User: The target is an ATP/GTP-binding protein from Streptomyces.

Target sequence: MGILPRFDGDKAKPRGRDAEPKPDPAVVAQQVVRELVLPDPVIRTNPDQKHAQLVRVPTWMWLDPAMWRPVSKTAKVPGVSVTATAMPRSASWRMGDGETEVCEGSGTPYSSNFAADSSSPDCGHTYVRSSAGRLDDAYTVSVTVTWDVEWRGGGEQGLIPGLQTEAQMPLRVAEAQALVTA

Starting minibinder: SVEEVLEEIENIINSAYSKLRVLIRRYKEGGGINAEEKAEEILIVAKDYARELKKLEKKLAREIKKEAKQ

Predicted structure:
């Protein structure tokens, strides 16, 4: 009988989970969110960025659609799999002239189907002063995109708001010089 | 690629359209006030866009040849 009881006395150590509670999905989600790599926005305008805008002519702003898309990441740990998806929600534009434009989306690309002096239906700005006298005779235009993160896993879900990406560019704004000096 | 250059061309066309149409309208509606200066501005802007389109023409030609080798 001594041999038989000894054959089964060797208990394989349980795999890595014998003393650990399953991770809280919300804690795993916070780690996944910290590891998200969100794209910087790519600024587009009309008139194009290489050419000066005109005072009192609407500037159209939009973001390249390749950067205005959901971004997801999944982390898998023993017992829990969590997927976080970041969605872009809004763009806040500092126009360099002291004004801020908040757009609820990526903006509408301009095309010649629109009148030359029409305002953007959703994301635009009309300058009333030239950028002359600023560094390199340009305003600094910056955009901040706000992302909300939705996550799911382990039978739970949540929302982590307020992630941000940014981009900036110079933008020249010209006034027709002599047009109003008389 | 060819498609990327065509997109650049379209962007320049849209930019030129919006600026030149406004400048030309201001010239016509100005009643002759500062007409020479306005015409000179239109000329400068038109030359800038023409030069950019010429660069894009050459770029397009190169991309067409590059893709034809494939």
């Amino acid at each position: 009988m001594g041999i038989l009881p000894r054959f089964d006395g060797d208990k394989a150590k349980p795999r890595g989970r014998d003393a650990e509670p399953k991770p809280d999905p919300a804690v795993v989600a916070q780690q996944v969110v910290r590891e998200l790599v969100l794209p910087d926005p790519v600024i587009r305008t009309n008139p194009d960025q290489k050419h000066a805008q005109l005072v009192r002519v609407p500037t159209w702003m939009w973001l390249d659609p390749a950067m205005w898309r959901p971004v997801s990441k999944t982390a898998k740990v023993p017992g829990v799999s969590v997927t976080a998806t970041a969605m872009p929600r809004s763009a806040s534009w500092r126009m360099g002239d002291g004004e801020t434009e908040v757009c609820e989306g990526s903006g509408t690309p301009y095309s010649s189907n629109f009148a030359a002096d029409s305002s953007s239906p959703d994301c635009g700005h009309t300058y009333v002063r030239s950028s002359a006298g600023r560094l390199d005779d340009a305003y600094t235009v910056s955009v901040t995109v706000t992302w909300d993160v939705e996550w799911r896993g382990g039978g739970e879900q949540g929302l982590i708001p307020g992630l941000q990406t940014e981009a900036q560019m110079p933008l020249r704004v010209a006034e027709a010089q002599a047009l109003v000096t008389a | 690629s060819v498609e990327e250059v065509l997109e650049e061309i379209e962007n320049i066309i849209n930019s030129a359209y919006s600026k030149l149409r406004v400048l030309i309208r201001r010239y016509k509606e100005g009643g002759g006030i500062n007409a020479e200066e306005k015409a000179e501005e239109i000329l400068i802007v038109a030359k800038d866009y023409a030069r950019e389109l010429k660069k894009l023409e050459k770029k397009l030609a190169r991309e067409i040849k590059k893709e034809a080798k494939q």

Expert: Every structure and outcome here is a computed prediction, not a laboratory measurement.

User: Does the binder edit Tyr17Arg weaken or strengthen the grip on the target?

Expert: It weakens the predicted grip. Tyr17, on the binder's first helix, rests against target Ser112 and Ala116. The arginine variant has no reliable pose to explain the loss, and the start remains the running best.

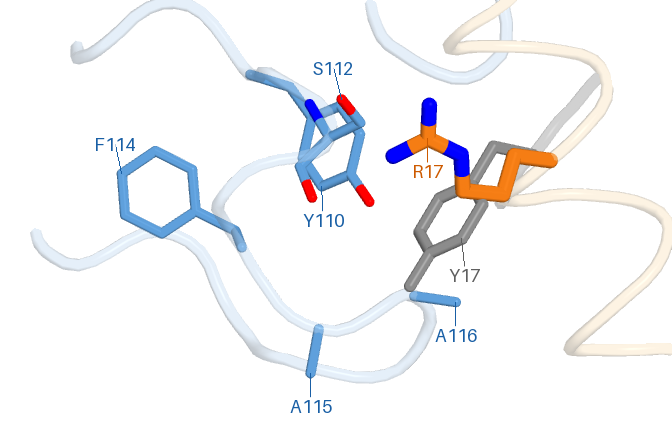
Tyr17Arg overlaid on the earlier pose, with the old side chain gray, the new one orange and target residues, including Ser112 and Ala116, blue. Here and below, any dashes link polar atoms that lie close in one sampled model; a bond that most other predictions lack is treated as absent in the text.

User: Does Asn11Lys + Glu37Phe + Tyr49Trp do anything to binding?

Expert: Yes, predicted binding is far weaker. Beforehand, binder Asn11 grazes target Asn46, while on the second helix Glu37 has no steady partner and Tyr49 meets target His51. The variant cannot be placed confidently, and no single edit can be blamed.

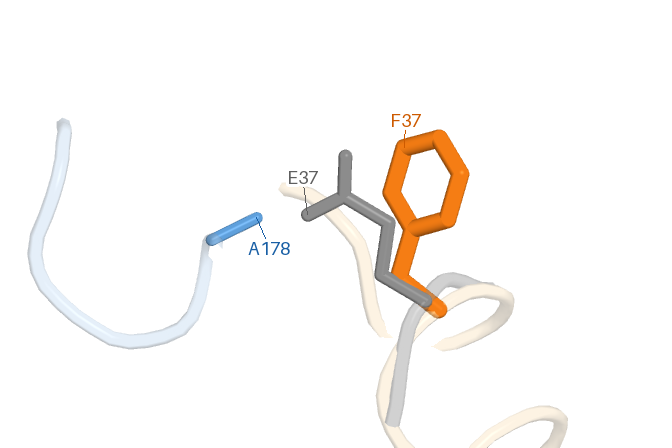
Glu37Phe overlaid on the earlier pose, near target Ala178.

User: What is expected of Ser18Asp relative to the running best?

Expert: Binding is likely much impaired. Binder Ser18 hydrogen-bonds to target Asn46 and touches Tyr110, whereas aspartate yields no dependable pose. This site may tolerate a partly buried negative charge poorly.

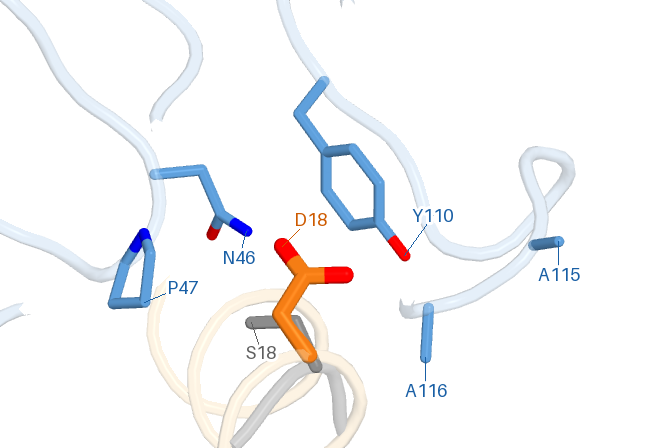
Ser18Asp overlaid on the earlier pose, near target Asn46 and Tyr110.

User: Does Lys19Thr loosen or tighten the grip?

Expert: It tightens the predicted grip and is carried forward. Binder Lys19 touches target Pro47 and Leu54 and hydrogen-bonds to the Ala52 backbone; threonine keeps only Leu54. The binder shifts, losing hydrogen bonds from its Asn14 and Ser15, while its Asp48 reaches target His51 and Leu179. The shorter side chain may let the helices settle better.

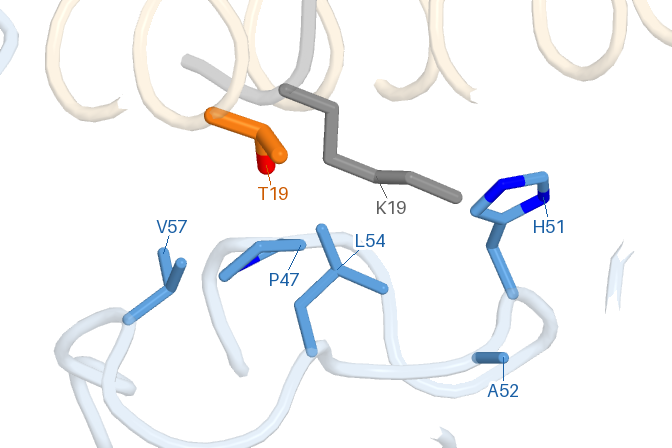
Lys19Thr beside target Pro47, Ala52 and Leu54.

User: Does Arg51Gln affect binding at all?

Expert: Not really, it is predicted to be neutral and is not kept. Binder Arg51 hydrogen-bonds to the backbone of target Leu179 and touches Thr181. Glutamine does neither, so these contacts seem dispensable.

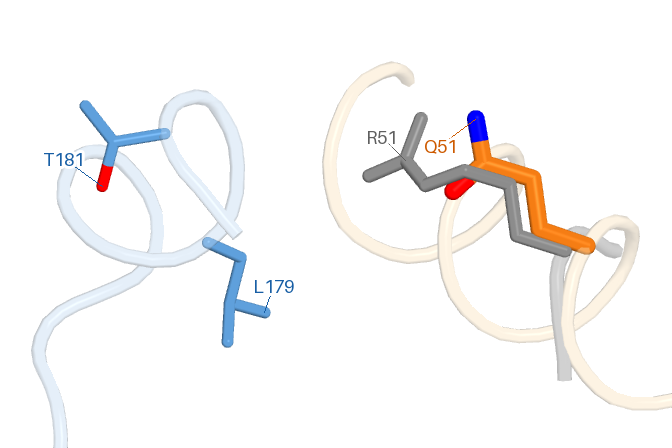
Arg51Gln beside target Leu179 and Thr181.

User: Report the expected outcome of Glu8Lys.

Expert: Binding is likely impaired relative to the running best. Binder Glu8 brushes target Lys50, while lysine finds no partner, and binder Asp48 loses target His51 and Leu179. Repulsion between the lysines is a plausible cause.

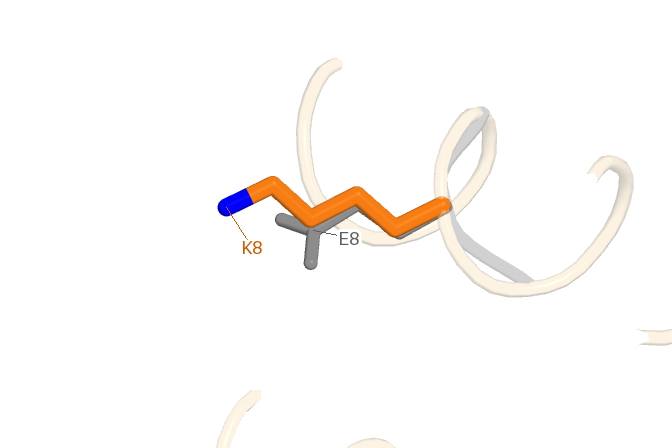
Glu8Lys with the old binder overlaid on the new pose and no target residue close enough to draw.

User: Does Asn14Tyr + Glu41Asn + Tyr49Gly weaken or strengthen the grip?

Expert: It greatly weakens the predicted grip. The original binder residues touch target Tyr110, Ala176 and His51, respectively, and the variant has no convincing placement. Glycine may destabilize the second helix, but its effect is not isolated.

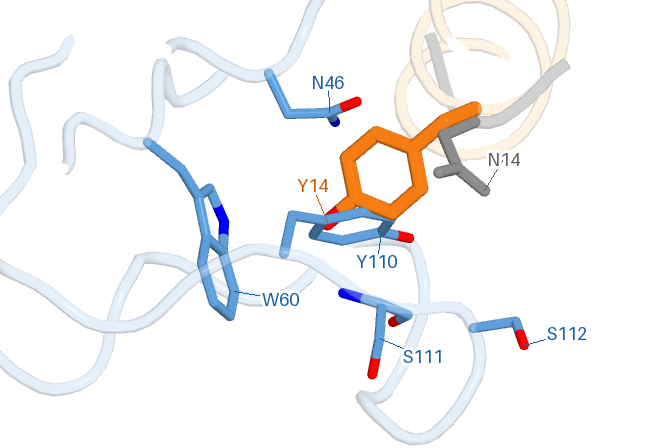
Asn14Tyr overlaid on the earlier pose, near target Trp60 and Tyr110.

User: Does Glu8Asp do anything to binding?

Expert: Not really, predicted binding holds level, and binder Glu8 stays. Aspartate turns a glancing contact with target Lys50 into a salt bridge. Given the lysine result, charge seems to matter more here than length.

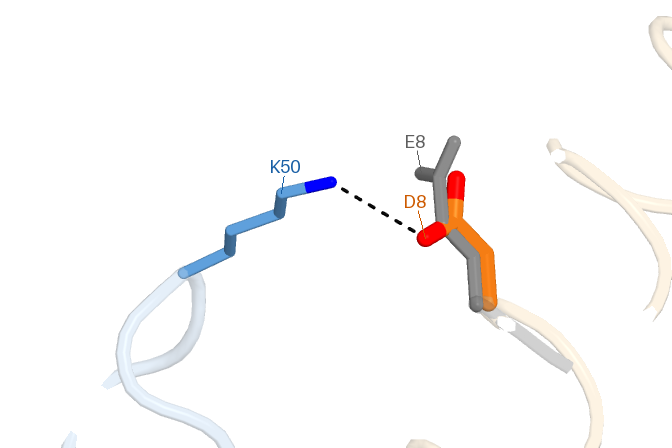
Glu8Asp beside target Lys50.

User: What is expected of Glu8Arg + Arg21Asp + Val45Lys?

Expert: Binding is likely severely impaired. The original binder residues lie by target Lys50, Ala116 and Leu54, respectively, and no reliable pose remains. Two charge reversals and a new charge at a hydrophobic contact could each contribute.

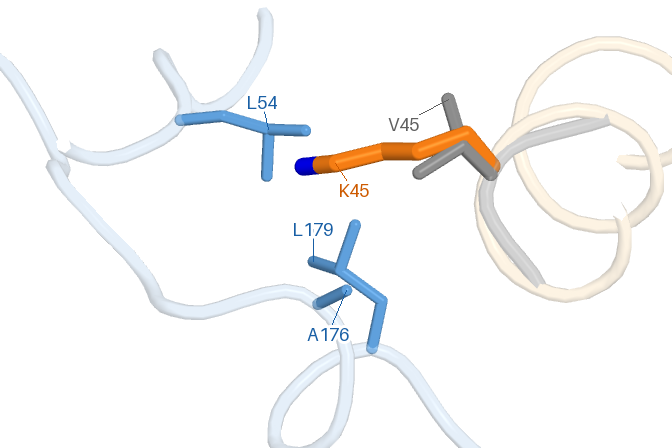
Val45Lys overlaid on the earlier pose, near target Leu54, Ala176 and Leu179.

User: With binder Thr19 in place, does Tyr17Arg weaken or strengthen the grip?

Expert: It greatly strengthens the predicted grip and joins the running best. Tyrosine here touches only target Ala116. Arginine keeps that contact, adds Ser112, and hydrogen-bonds to Tyr110 and the Phe114 backbone. The same edit hurts the starting design, so the shift accompanying Thr19 probably brings this target loop within reach of arginine's hydrogen-bond donors.

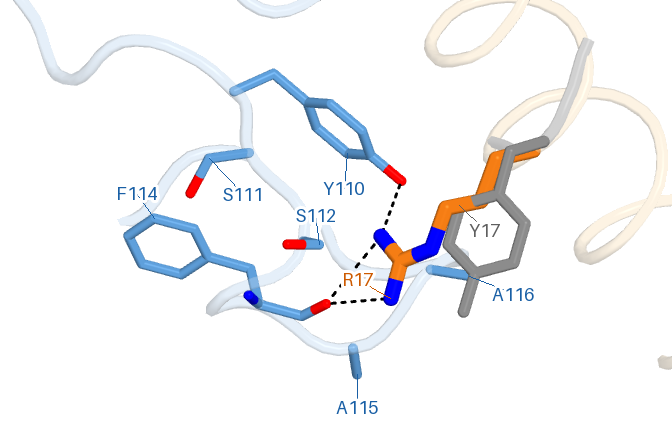
Tyr17Arg beside target Tyr110, Ser112, Phe114 and Ala116.

User: Does Arg21Ala change binding at all?

Expert: Not really, the prediction is neutral, and the running best stands. Alanine touches target Ala116 and Asp117 just as arginine does, suggesting that the long, charged side chain adds little.

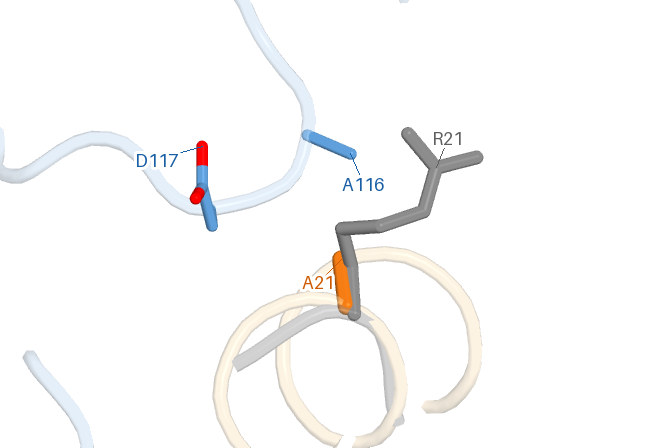
Arg21Ala beside target Ala116 and Asp117.

User: Report the expected outcome of Glu7Val.

Expert: Binding is likely comparable, and the edit is not kept. Valine gives up the salt bridge from binder Glu7 to target Arg44. Water competes for exposed charges, which may explain why the pair seems expendable.

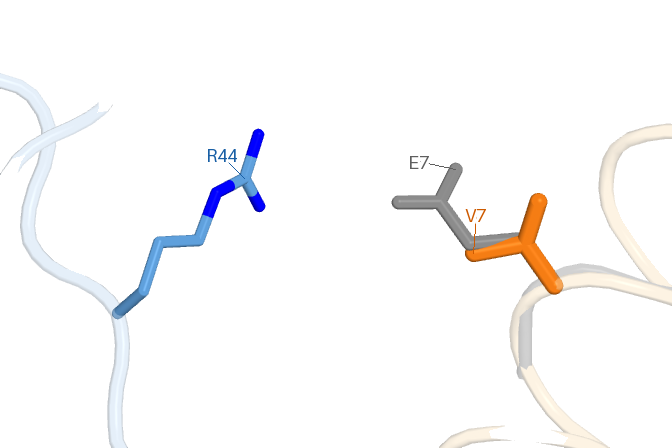
Glu7Val beside target Arg44.

User: Does Ser18Ile weaken or strengthen the grip?

Expert: Neither, the predicted grip is essentially unchanged, so serine stays. Isoleucine loses the side-chain hydrogen bond to target Asn46 but nestles among Pro47, Val57, Pro58, Tyr110 and Asp117. That packing, with a new bond from the binder's Asn14 backbone to target Asn46, may compensate.

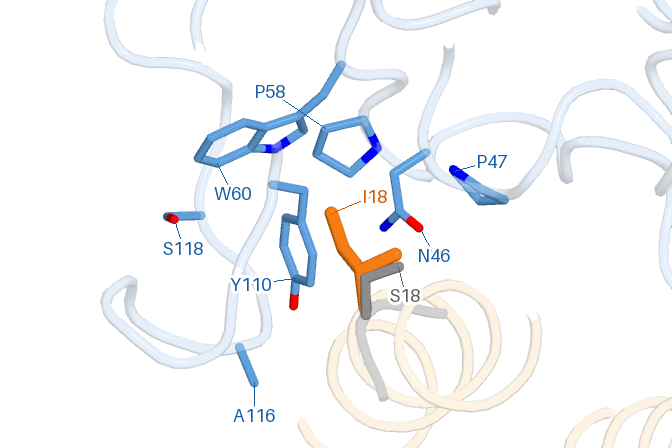
Ser18Ile beside target Asn46, Pro47, Pro58 and Tyr110.

User: Does Asn14Met + Arg21Ala + Asp48Tyr do anything to binding?

Expert: Yes, it strengthens predicted binding, and all three edits carry forward. Binder Met14 keeps target Tyr110 and adds Ser111, while binder Ala21 retains arginine's contacts. Binder Tyr48 keeps target Leu179, adds His51 and hydrogen-bonds to the Ala52 backbone. Since Arg21Ala alone is neutral, fuller packing by the two larger residues probably helps, though their shares cannot be separated.

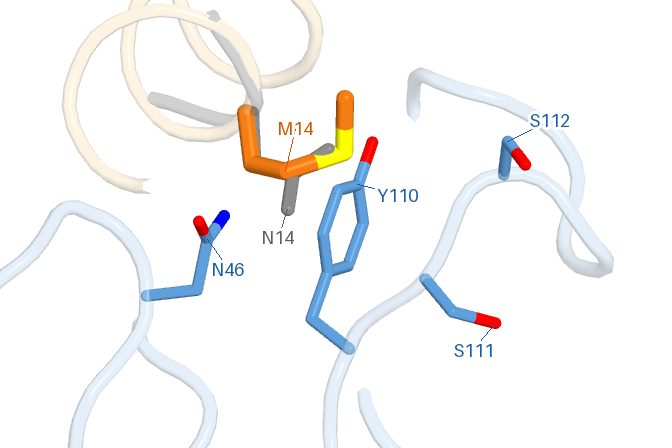
Asn14Met beside target Tyr110 and Ser111.

User: What is expected of Arg17Leu + Val22Ser + Tyr48Trp?

Expert: Binding is likely much impaired. Leucine loses arginine's hydrogen bonds and holds only target Ala116. Serine keeps target Val57 but loses Asp117, and tryptophan still packs but lacks the bond to target Ala52. The binder also shifts. Lost hydrogen bonding may be responsible, though no edit is isolated.

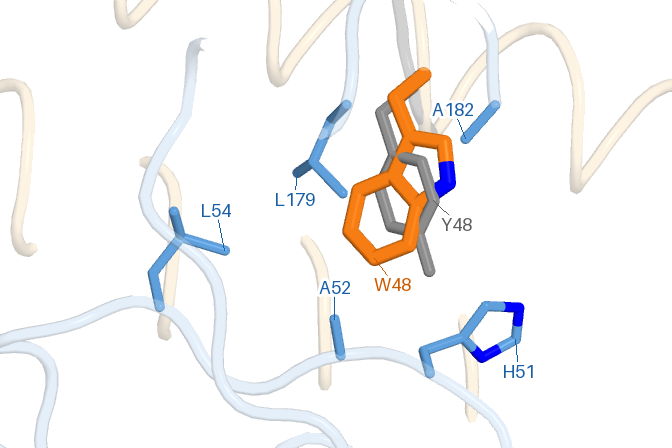
Tyr48Trp beside target His51, Ala52 and Leu179.

User: Does Ile12Val + Arg17Glu + Arg26Val loosen or tighten the grip?

Expert: It loosens the predicted grip. Binder Val12 only skims target His51, where isoleucine packs. Binder Glu17 retains just target Ala116, and binder Val26 loses arginine's packing and hydrogen bond with target Arg56. Neither replacement for arginine can donate side-chain hydrogen bonds, which may contribute to the combined loss.

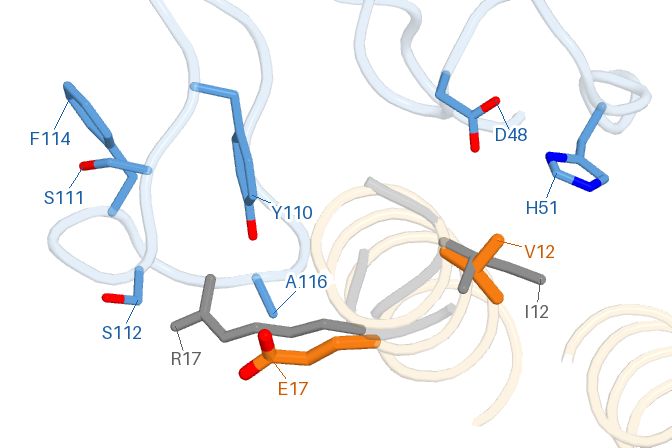
Arg17Glu and Ile12Val with target His51, Tyr110, Phe114 and Ala116.

User: Does Ser18Leu affect binding at all?

Expert: Not really, it is predicted to be neutral and is not kept. Leucine trades serine's hydrogen bond to target Asn46 for added contact with Pro47, Pro58 and Asp117. As with isoleucine, the exchange appears even.

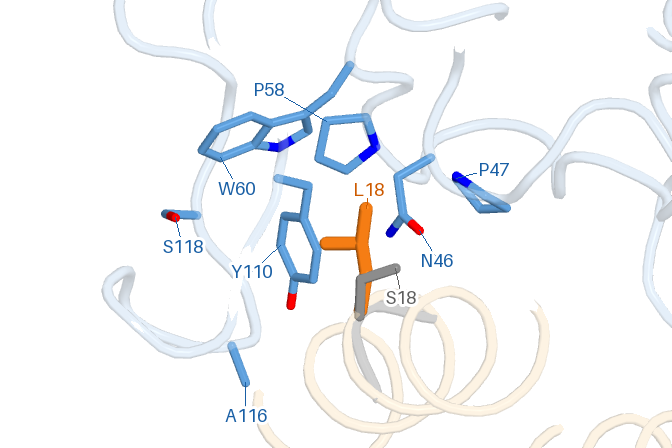
Ser18Leu beside target Asn46, Pro47, Pro58 and Tyr110.

User: Which design is best overall, and what does this target want from a binder?

Expert: The best carries Asn14Met + Tyr17Arg + Lys19Thr + Arg21Ala + Asp48Tyr and is predicted to bind far better than the start.

Its sequence: SVEEVLEEIENIIMSARSTLAVLIRRYKEGGGINAEEKAEEILIVAKYYARELKKLEKKLAREIKKEAKQ

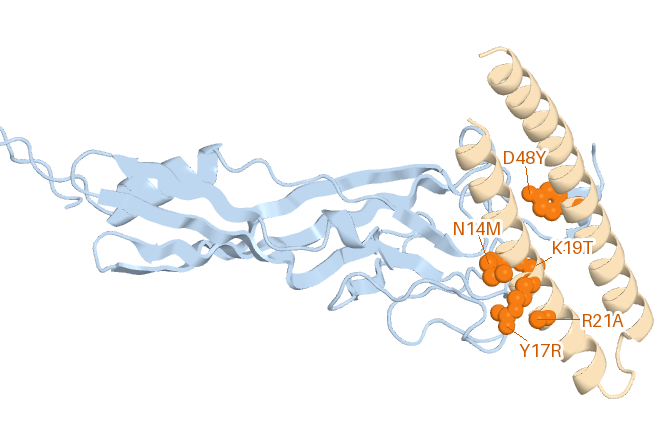
The final complex, with the target pale blue, the binder pale orange and side chains that differ from the start as orange spheres.

On the binder's first helix, the predictions favor a compact threonine at 19 against target Leu54, paired with arginine at 17 to hydrogen-bond with target Tyr110 and the Phe114 backbone. They also favor, as a pair, methionine at 14 against target Tyr110 and Ser111 and a second-helix tyrosine at 48 against target His51 and Leu179.

Binder position 8 suits an acidic side chain near target Lys50, and position 18 accepts serine, isoleucine or leucine. The charges at binder positions 7, 21 and 51 appear individually dispensable.

The predictions disfavor a binder with aspartate at 18, lysine at 8, or arginine at 17 while lysine occupies 19. More tentatively, they favor keeping binder Ile12, Val22, Arg26, Glu41, Val45 and Tyr49, whose replacements fare poorly but appear only in combined edits.